# Shaping a minibinder against MngR

Our target was MngR, a DNA-binding transcriptional repressor from Peptostreptococcus, represented by this sequence: MAYVFDNNVPLYLQVIDIIKKKIISGDYQPGDQLESVRYLAGEFEINPNTIQRALSELENQRLLFSQRTRGRYVTEDTNLIKEERFKMSQVLIEESIKALYDLGFTNEDILDAYKKVLFKEGKDVN

Our starting point was a 64-residue minibinder: MDEERKRALLRRIKDFALDFGERHDAAFILGRVLYRMFDSGNMPLDEAERTLDEFEREFRRILQ

Predicted structure:
């Protein structure tokens, strides 16, 4: 597996983003034990020190917690995970909404357009 | 606009997106869209409140 990294952004910030997304999506479940720093460095093909820095920052954000000799675990705080999901989507949605208003769409048109896309995809109830 | 009412409605919209959005991605996305439209000042409070009431009713039925 090969991750594509942006050379203009510090690698540890990009690793934080990847791991945070896995927590939010449920790929990492609350309470899961993360792989070791060494294992993750191999997976990302990145220096272990960069992985260590990313994991420490996620600990500072309370998305991970440590147990002394056992490593790091995903938070059990599901409300925190919900809040992070809300925050991470904010920039894209803000840019989209601003662009639609700039094109002259009304409130009703914007909502209707989103509903048509979201429900046309067959994500509704059976 | 009453800042207290605005703040309360923003919280309601955020709660909708987080609560219903755990069970249905469309609810999360629509809640985030409504939040931005109202917070940006492009949608009047009464319109945003009615829209949220409609979302809650619609998704409560879907998620039963």
């Amino acid at each position: 597996m090969a991750y594509v990294f942006d050379n203009n952004v510090p690698l540890y910030l990009q690793v934080i983003d990847i791991i945070k997304k896995k927590i939010i999506s449920g790929d990492y479940q609350p309470g899961d034990q993360l792989e070791s720093v060494r294992y993750l460095a191999g997976e990302f093909e990145i220096n272990p020190n960069t992985i260590q820095r990313a994991l420490s920052e996620l600990e500072n954000q309370r998305l991970l917690f440590s147990q002394r000799t056992r490593g790091r675990y995903v938070t059990e705080d599901t409300n925190l995970i919900k809040e992070e999901r809300f925050k991470m989507s904010q920039v894209l949605i803000e840019e989209s909404i601003k662009a639609l208003y700039d094109l002259g769409f009304t409130n009703e048109d914007i909502l209707d357009a989103y509903k048509k896309v979201l429900f046309k995809e067959g994500k509704d109830v059976n | 606009m009453d800042e207290e009412r605005k703040r309360a409605l923003l919280r309601r919209i955020k709660d909708f997106a987080l609560d219903f959005g755990e069970r249905h991605d469309a609810a999360f996305i629509l809640g985030r869209v409504l939040y931005r439209m109202f917070d940006s000042g492009n949608m009047p409070l009464d319109e945003a409140e009615r829209t949220l009431d409609e979302f809650e009713r619609e998704f409560r039925r879907i998620l039963q």

The site lay along target helices, from K82 to F119. It offered nonpolar and aromatic side chains, including F86, I93, I97, Y114 and L118, among charged ones such as R85, E94 and K115. The binder met it mainly with helix 2, flanked by helix 1, a loop and helix 3. Throughout, residues numbered above 64 are the target's, and the rest are the binder's.

All structures and binding changes here came from computation, not from laboratory measurement. Each candidate was built on, and compared with, the best design so far, which we will call the baseline.

## 1. R36A

Carrying R36A, the binder was predicted to attach to the target more firmly. The arginine, on helix 2, had lain against the target's E94 and I97, whereas alanine only grazed these and I93. Binder V33 also lost contact with I97, and binder D39 came near the like-charged E94.

Those contacts did not explain the gain, though perhaps a smaller side chain let the helix settle more comfortably. R36A entered the baseline.

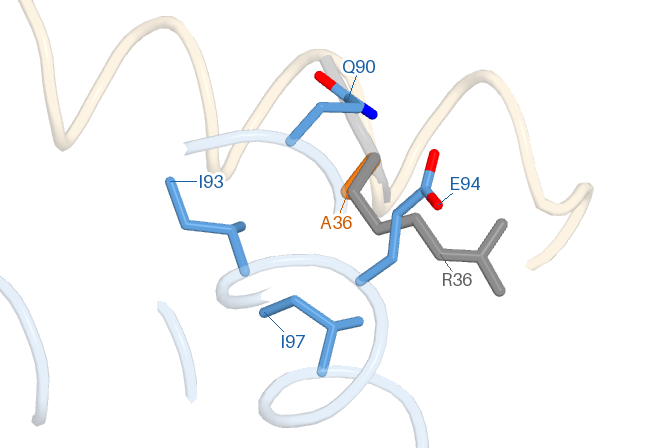
R36A, with the old side chain in gray, the new one in orange, and target Q90, I93, E94 and I97 in blue. In every panel, a dashed line is a polar contact in that particular model; the text follows the consensus of the predictions, so the two can differ.

## 2. F55L

Relative to the baseline, F55L made the modelled interaction neither stronger nor weaker. On helix 3, the phenylalanine had rested against target K115, which leucine hardly reached. Binder L30 meanwhile traded contact with F119 for Y114. The ring seemed dispensable, and the baseline stayed as it was.

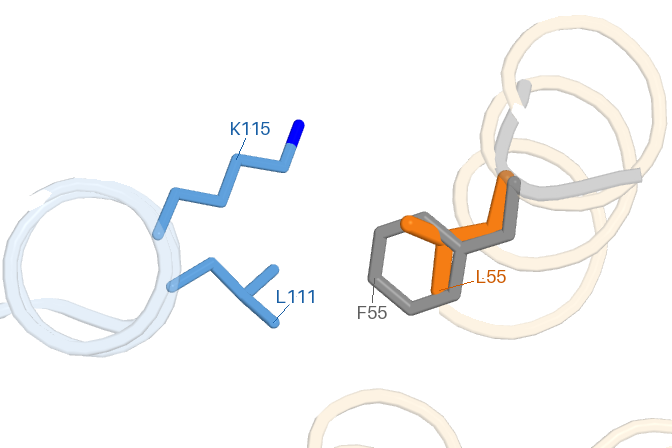
F55L beside target L111 and K115.

## 3. V33Y and M37I

Together, V33Y and M37I were predicted to strongly disfavor complex formation. On helix 2, V33 had touched target Y114, while M37 had nestled among I97, Y101, N107, I110 and L111. The candidate could not be placed reliably, so its contacts were unknown. A bulky tyrosine or a branched isoleucine may have spoiled a close fit, and neither was kept.

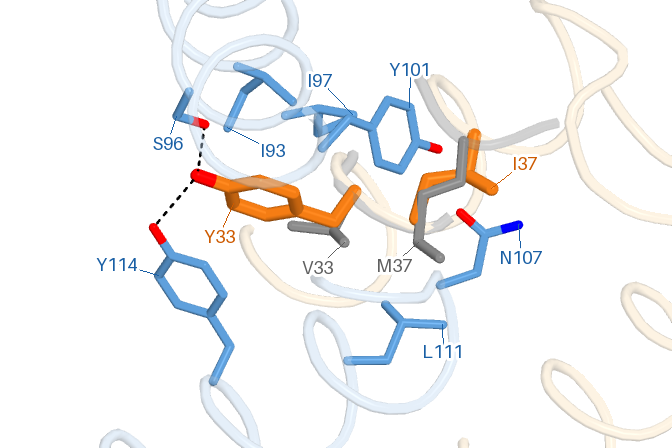
V33Y and M37I with target residues including I93, I97, Y101 and Y114.

## 4. D25F and M43N

Against the baseline, D25F with M43N lost heavily on predicted binding. D25, on helix 2, had formed a salt bridge with target R85, and M43, in the loop, had leaned on N107. No trustworthy arrangement emerged for the new complex. A charge had become a large ring and a nonpolar side chain had become polar, and either could have been responsible. The pair was dropped.

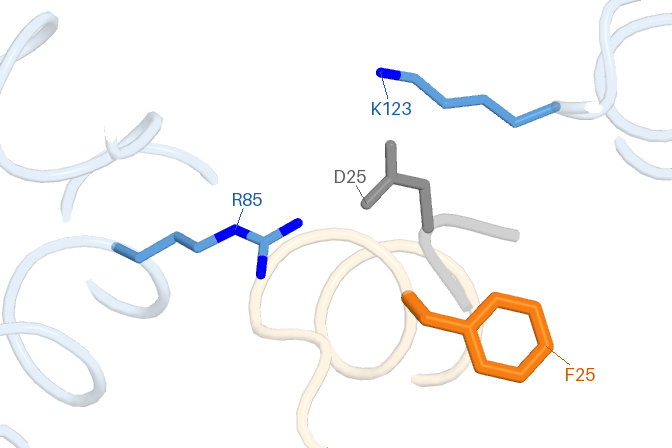
D25F laid onto the earlier design's pose, near target R85 and K123.

## 5. E22Q and M37W

It seemed from the prediction that E22Q and M37W, placed in the baseline, were highly unfavorable to binding. Glutamine removed the charge with which E22, on helix 1, had paired with target K82. Tryptophan put a rigid double ring where flexible M37 had fitted between I97, Y101 and their neighbors.

Again the binding geometry was uncertain, and the baseline held. Suspicion fell on position 37, shared with candidate 3, but neither candidate changed it alone.

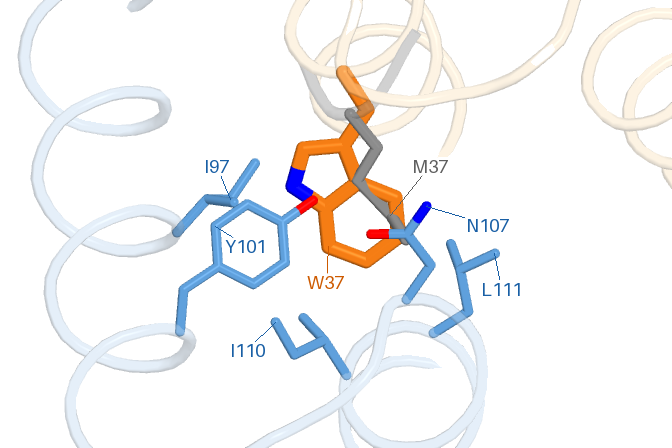
M37W among target I97, Y101, N107, I110 and L111.

## 6. I62R

Edited by I62R, the binder was expected to bind about as strongly as before. The isoleucine, on helix 3, had made no lasting contact with the target. Arginine reached F119 and formed a salt bridge with D124. So an attractive new contact brought no clear benefit, possibly because water competes well for charges at the edge of an interface. It was not carried forward.

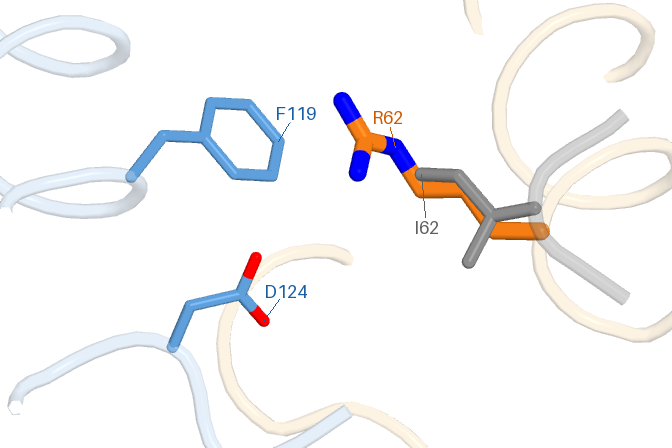
I62R with target F119 and D124.

## 7. F28L and P44L

F28L with P44L likely left complex formation unaffected, by the computed comparison. On helix 2, F28 had contacted target R85 and F86, and leucine kept only R85. In the loop, position 44 gave up a faint touch on N107.

Elsewhere, binder D25 lost its salt bridge, D39 moved away from target E94, and I62 met target F119. These shifts may have balanced out, and the baseline stood.

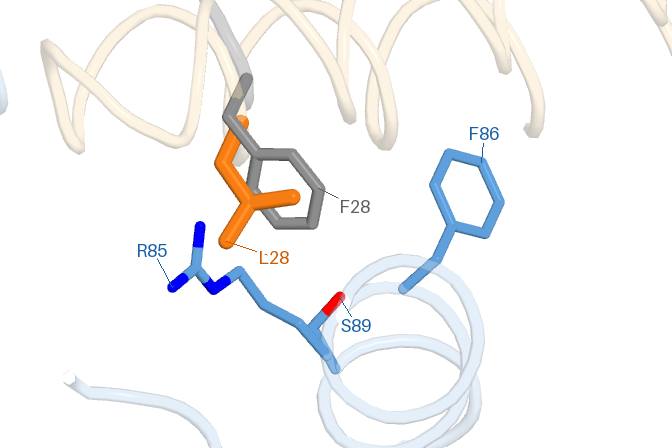
F28L beside target R85, F86 and S89.

## 8. L18M and R60K

Carrying L18M and R60K, the binder was predicted to attach with about equal firmness. On helix 1, L18 had sat against target K82 and F86, while methionine lay against K82 and E83. Position 60, on helix 3, made no stable target contact with either side chain. Both replacements preserved the general chemistry, which may explain the tie, and neither was adopted.

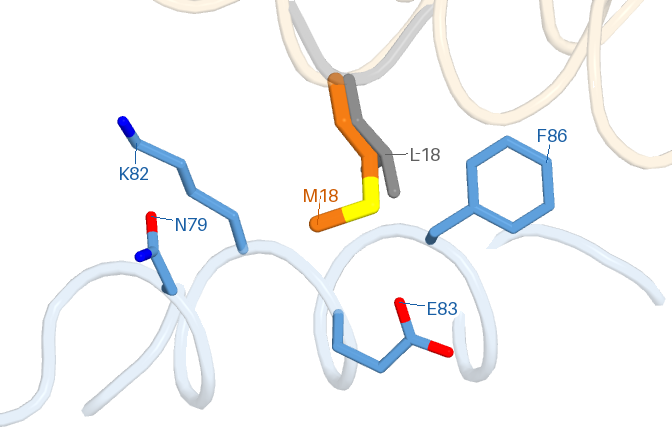
L18M near target N79, K82, E83 and F86.

## 9. E4A and N42R

Relative to the baseline, E4A and N42R made the computed interaction neither stronger nor weaker. Position 4, on helix 1, had no regular contact with the target before or after. In the loop, arginine did what asparagine had done, resting on target Y101 and keeping a backbone hydrogen bond to N107. The baseline was unchanged.

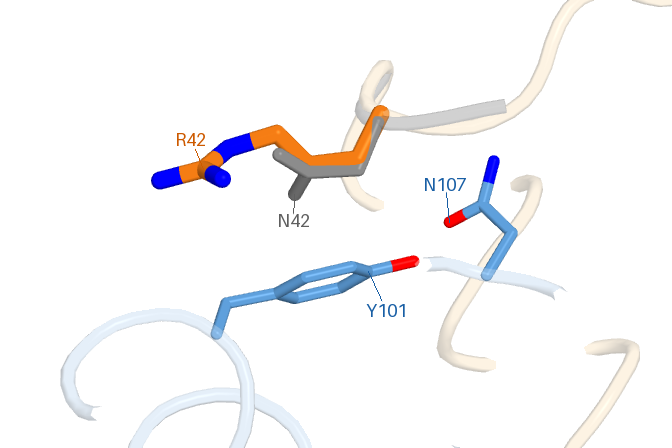
N42R with target Y101 and N107.

## 10. N42R

On its own, N42R was predicted to leave complex formation essentially unaffected. The contact with target Y101 and the hydrogen bond to N107 again survived. Because that bond used the binder's backbone, it probably depended little on the side chain. The baseline kept its asparagine.

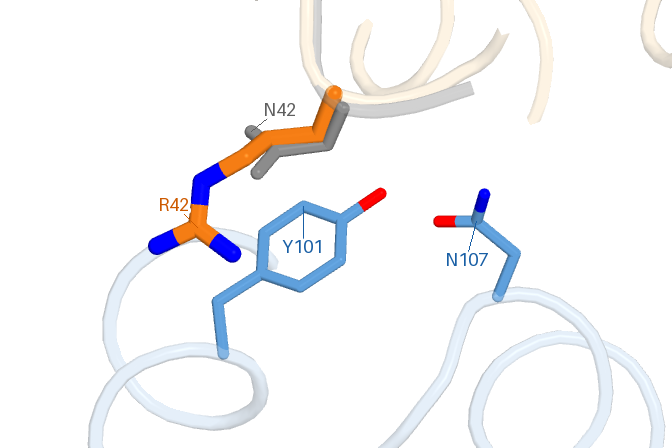
The N42R replacement beside target Y101 and N107.

## 11. K14Y and F55D

Against the baseline, K14Y with F55D roughly tied on predicted binding. On helix 1, tyrosine preserved the contact with target F86 but gave up the lysine's salt bridge to E83. On helix 3, aspartate turned a packing contact with K115 into a salt bridge, while binder L30 lost touch with F119. One charge pair may have offset the other, or neither mattered much. Both replacements were set aside.

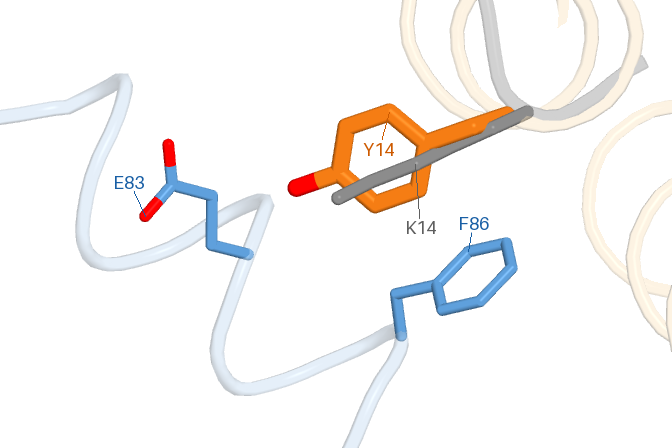
K14Y next to target E83 and F86.

## 12. D25S and A36G

It seemed from the modelling that D25S and A36G, placed in the baseline, were favorable to binding. Both shortened side chains on helix 2. Serine merely brushed target R85, where aspartate had made a salt bridge, and glycine retained only a light touch on I97.

Between them, however, binder V33 gained packing against target I93 and I97. Trimming may have let the helix seat better on this nonpolar patch, although neither replacement could be credited alone. Both entered the baseline.

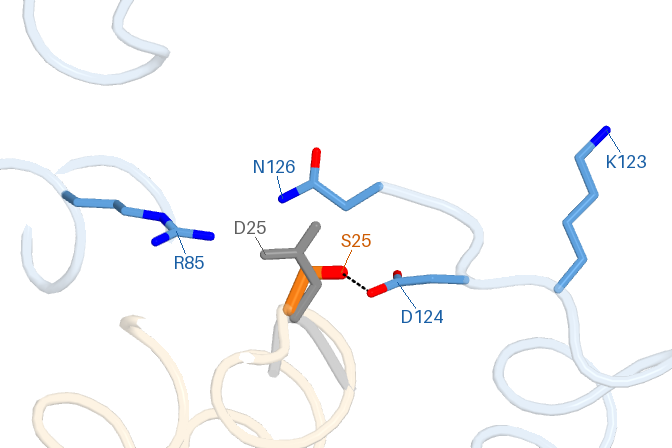
D25S with target R85, K123, D124 and N126.

## 13. N42H and E47Y

Edited by N42H and E47Y, the binder was expected to bind just about as strongly. Histidine maintained the loop's contact with target Y101 and its backbone bond to N107, much as arginine had. On helix 3, tyrosine settled against N107, which glutamate had only skimmed, while binder I29 lost contact with Y114. Position 42 again looked tolerant, and the baseline remained.

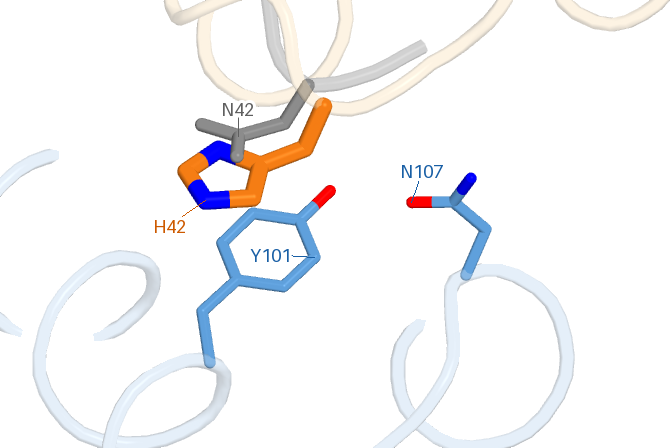
N42H beside target Y101 and N107.

## 14. R32G and G36A

Carrying R32G and G36A, the binder was predicted to attach more firmly. R32, on helix 2, had stretched across target F86, Q90 and I93, hydrogen bonding to S89 and the backbone of F86. Glycine exchanged all that for a backbone hydrogen bond to Q90. The restored A36 lightly touched Q90, I93, E94 and I97, and binder E54 lost a salt bridge with K115.

Why might giving up so much have helped? Plausibly, a close approach of the helix was worth more than the arginine's contacts, though the alanine may also have contributed. The pair joined D25S in the baseline.

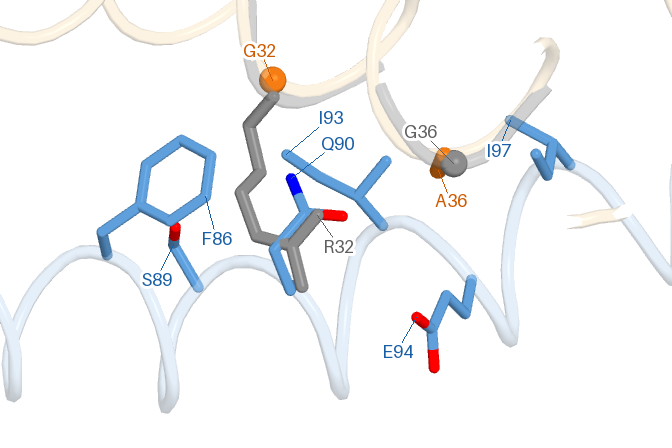
R32G and G36A facing target F86, S89, Q90, I93, E94 and I97.

## 15. K14Q and F55L

K14Q with F55L likely made no real difference to modelled complex formation. Glutamine stayed against target F86 without the salt bridge to E83, and leucine once more scarcely reached K115. This time no new charge pair compensated, which suggested that the bridge to E83 contributed little. Neither replacement was retained.

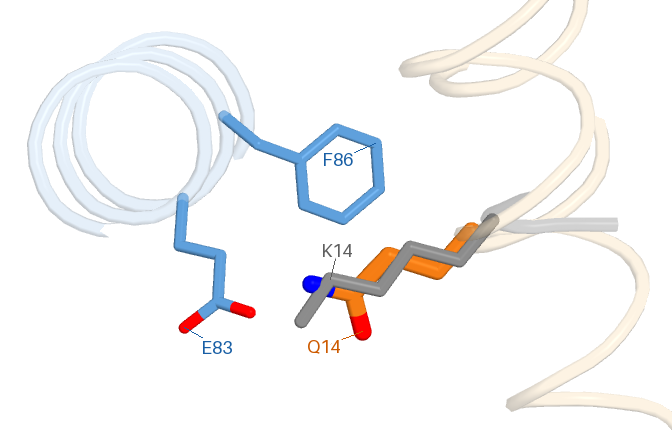
K14Q near target E83 and F86.

## 16. L30Q and F59V

Against the baseline, L30Q with F59V lost on predicted binding. L30, on helix 2, had been tucked among target Y114, K115, L118 and F119, and glutamine held on to F119 alone. On helix 3, valine fell short of F119, which F59 had touched. Binder F55 also left K115, although T51 gained contact with L111.

A polar side chain and a shorter one probably covered this largely hydrophobic patch less well, but their shares could not be separated. The pair was discarded.

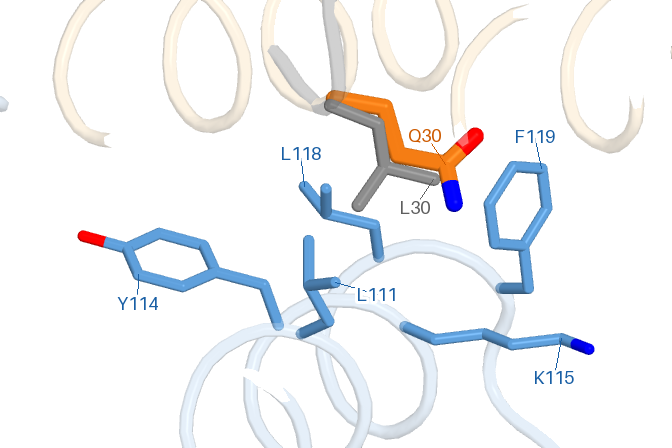
L30Q among target L111, Y114, K115, L118 and F119.

## 17. K14Q and L18I

It seemed that K14Q and L18I, placed in the baseline, were inconsequential for predicted binding. Glutamine again kept target F86 and lost the bridge to E83. Isoleucine contacted K82, E83 and F86, where leucine in this baseline had met only F86, and binder Y35 picked up Q90. Helix 1 apparently accommodated modest changes here. The baseline did not move.

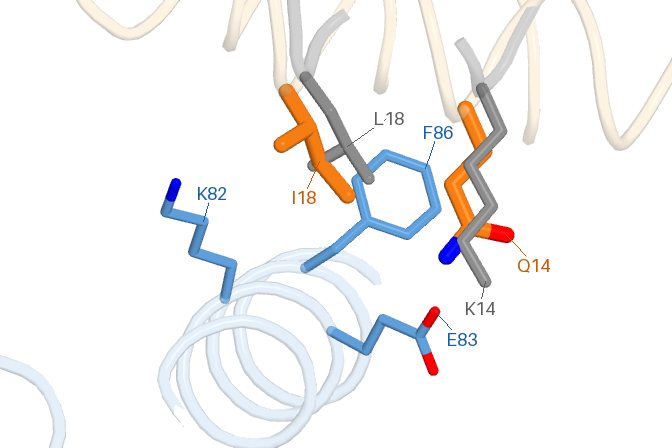
L18I and K14Q with target K82, E83 and F86.

## 18. K14V and G32W

Edited by K14V and G32W, the binder was expected to bind far less strongly. Valine kept contact with target F86 but could not pair with E83. Tryptophan spread over F86, S89, Q90 and I93, hydrogen bonding to the backbones of F86 and S89 in place of glycine's bond to Q90. Binder E47 gained a hydrogen bond to N107.

The added contacts did not account for the loss. Since other candidates had tolerated losing the lysine, the likelier cause was tryptophan's bulk holding helix 2 away, though valine could not be ruled out. Neither was kept.

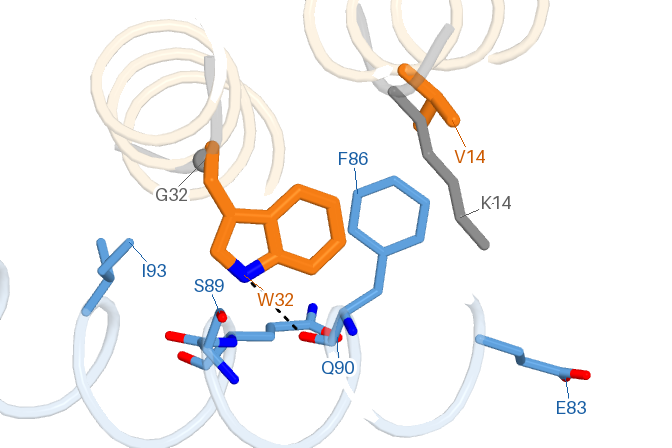
G32W and K14V with target E83, F86, S89, Q90 and I93.

## The resulting design and what the target favored

The best design was candidate 14, which differed from the start by D25S, R32G and R36A and was predicted to bind far better: MDEERKRALLRRIKDFALDFGERHSAAFILGGVLYAMFDSGNMPLDEAERTLDEFEREFRRILQ

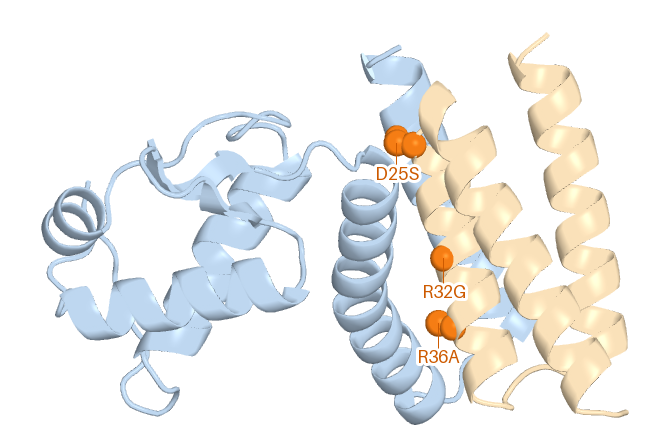
The whole final complex, with the target in pale blue, the binder in pale orange, and side chains that differ from the start as orange spheres.

The predictions favored an interface carried by nonpolar side chains on helix 2. Binder I29 and L30 covered target Y114 and L118, V33 met I93 and Y114, and M37 reached among I97, Y101, I110 and L111. Binder F28, Y35 and helix 1 gathered around target F86, while F59 covered F119.

Binder positions 14, 18, 28, 42, 55 and 62 accepted at least some alternatives, and new salt bridges from helix 3 brought no evident gain. The predictions argued against disturbing L30, V33, M37 or F59, against the D25F and M43N pair, and against tryptophan at 32, although all of these warnings came from paired replacements.

Above all, they favored keeping the hydrophobic contacts while leaving the neighboring side chains on helix 2 small: serine at 25, glycine at 32, and alanine or glycine at 36, with only the alanine shown to help on its own.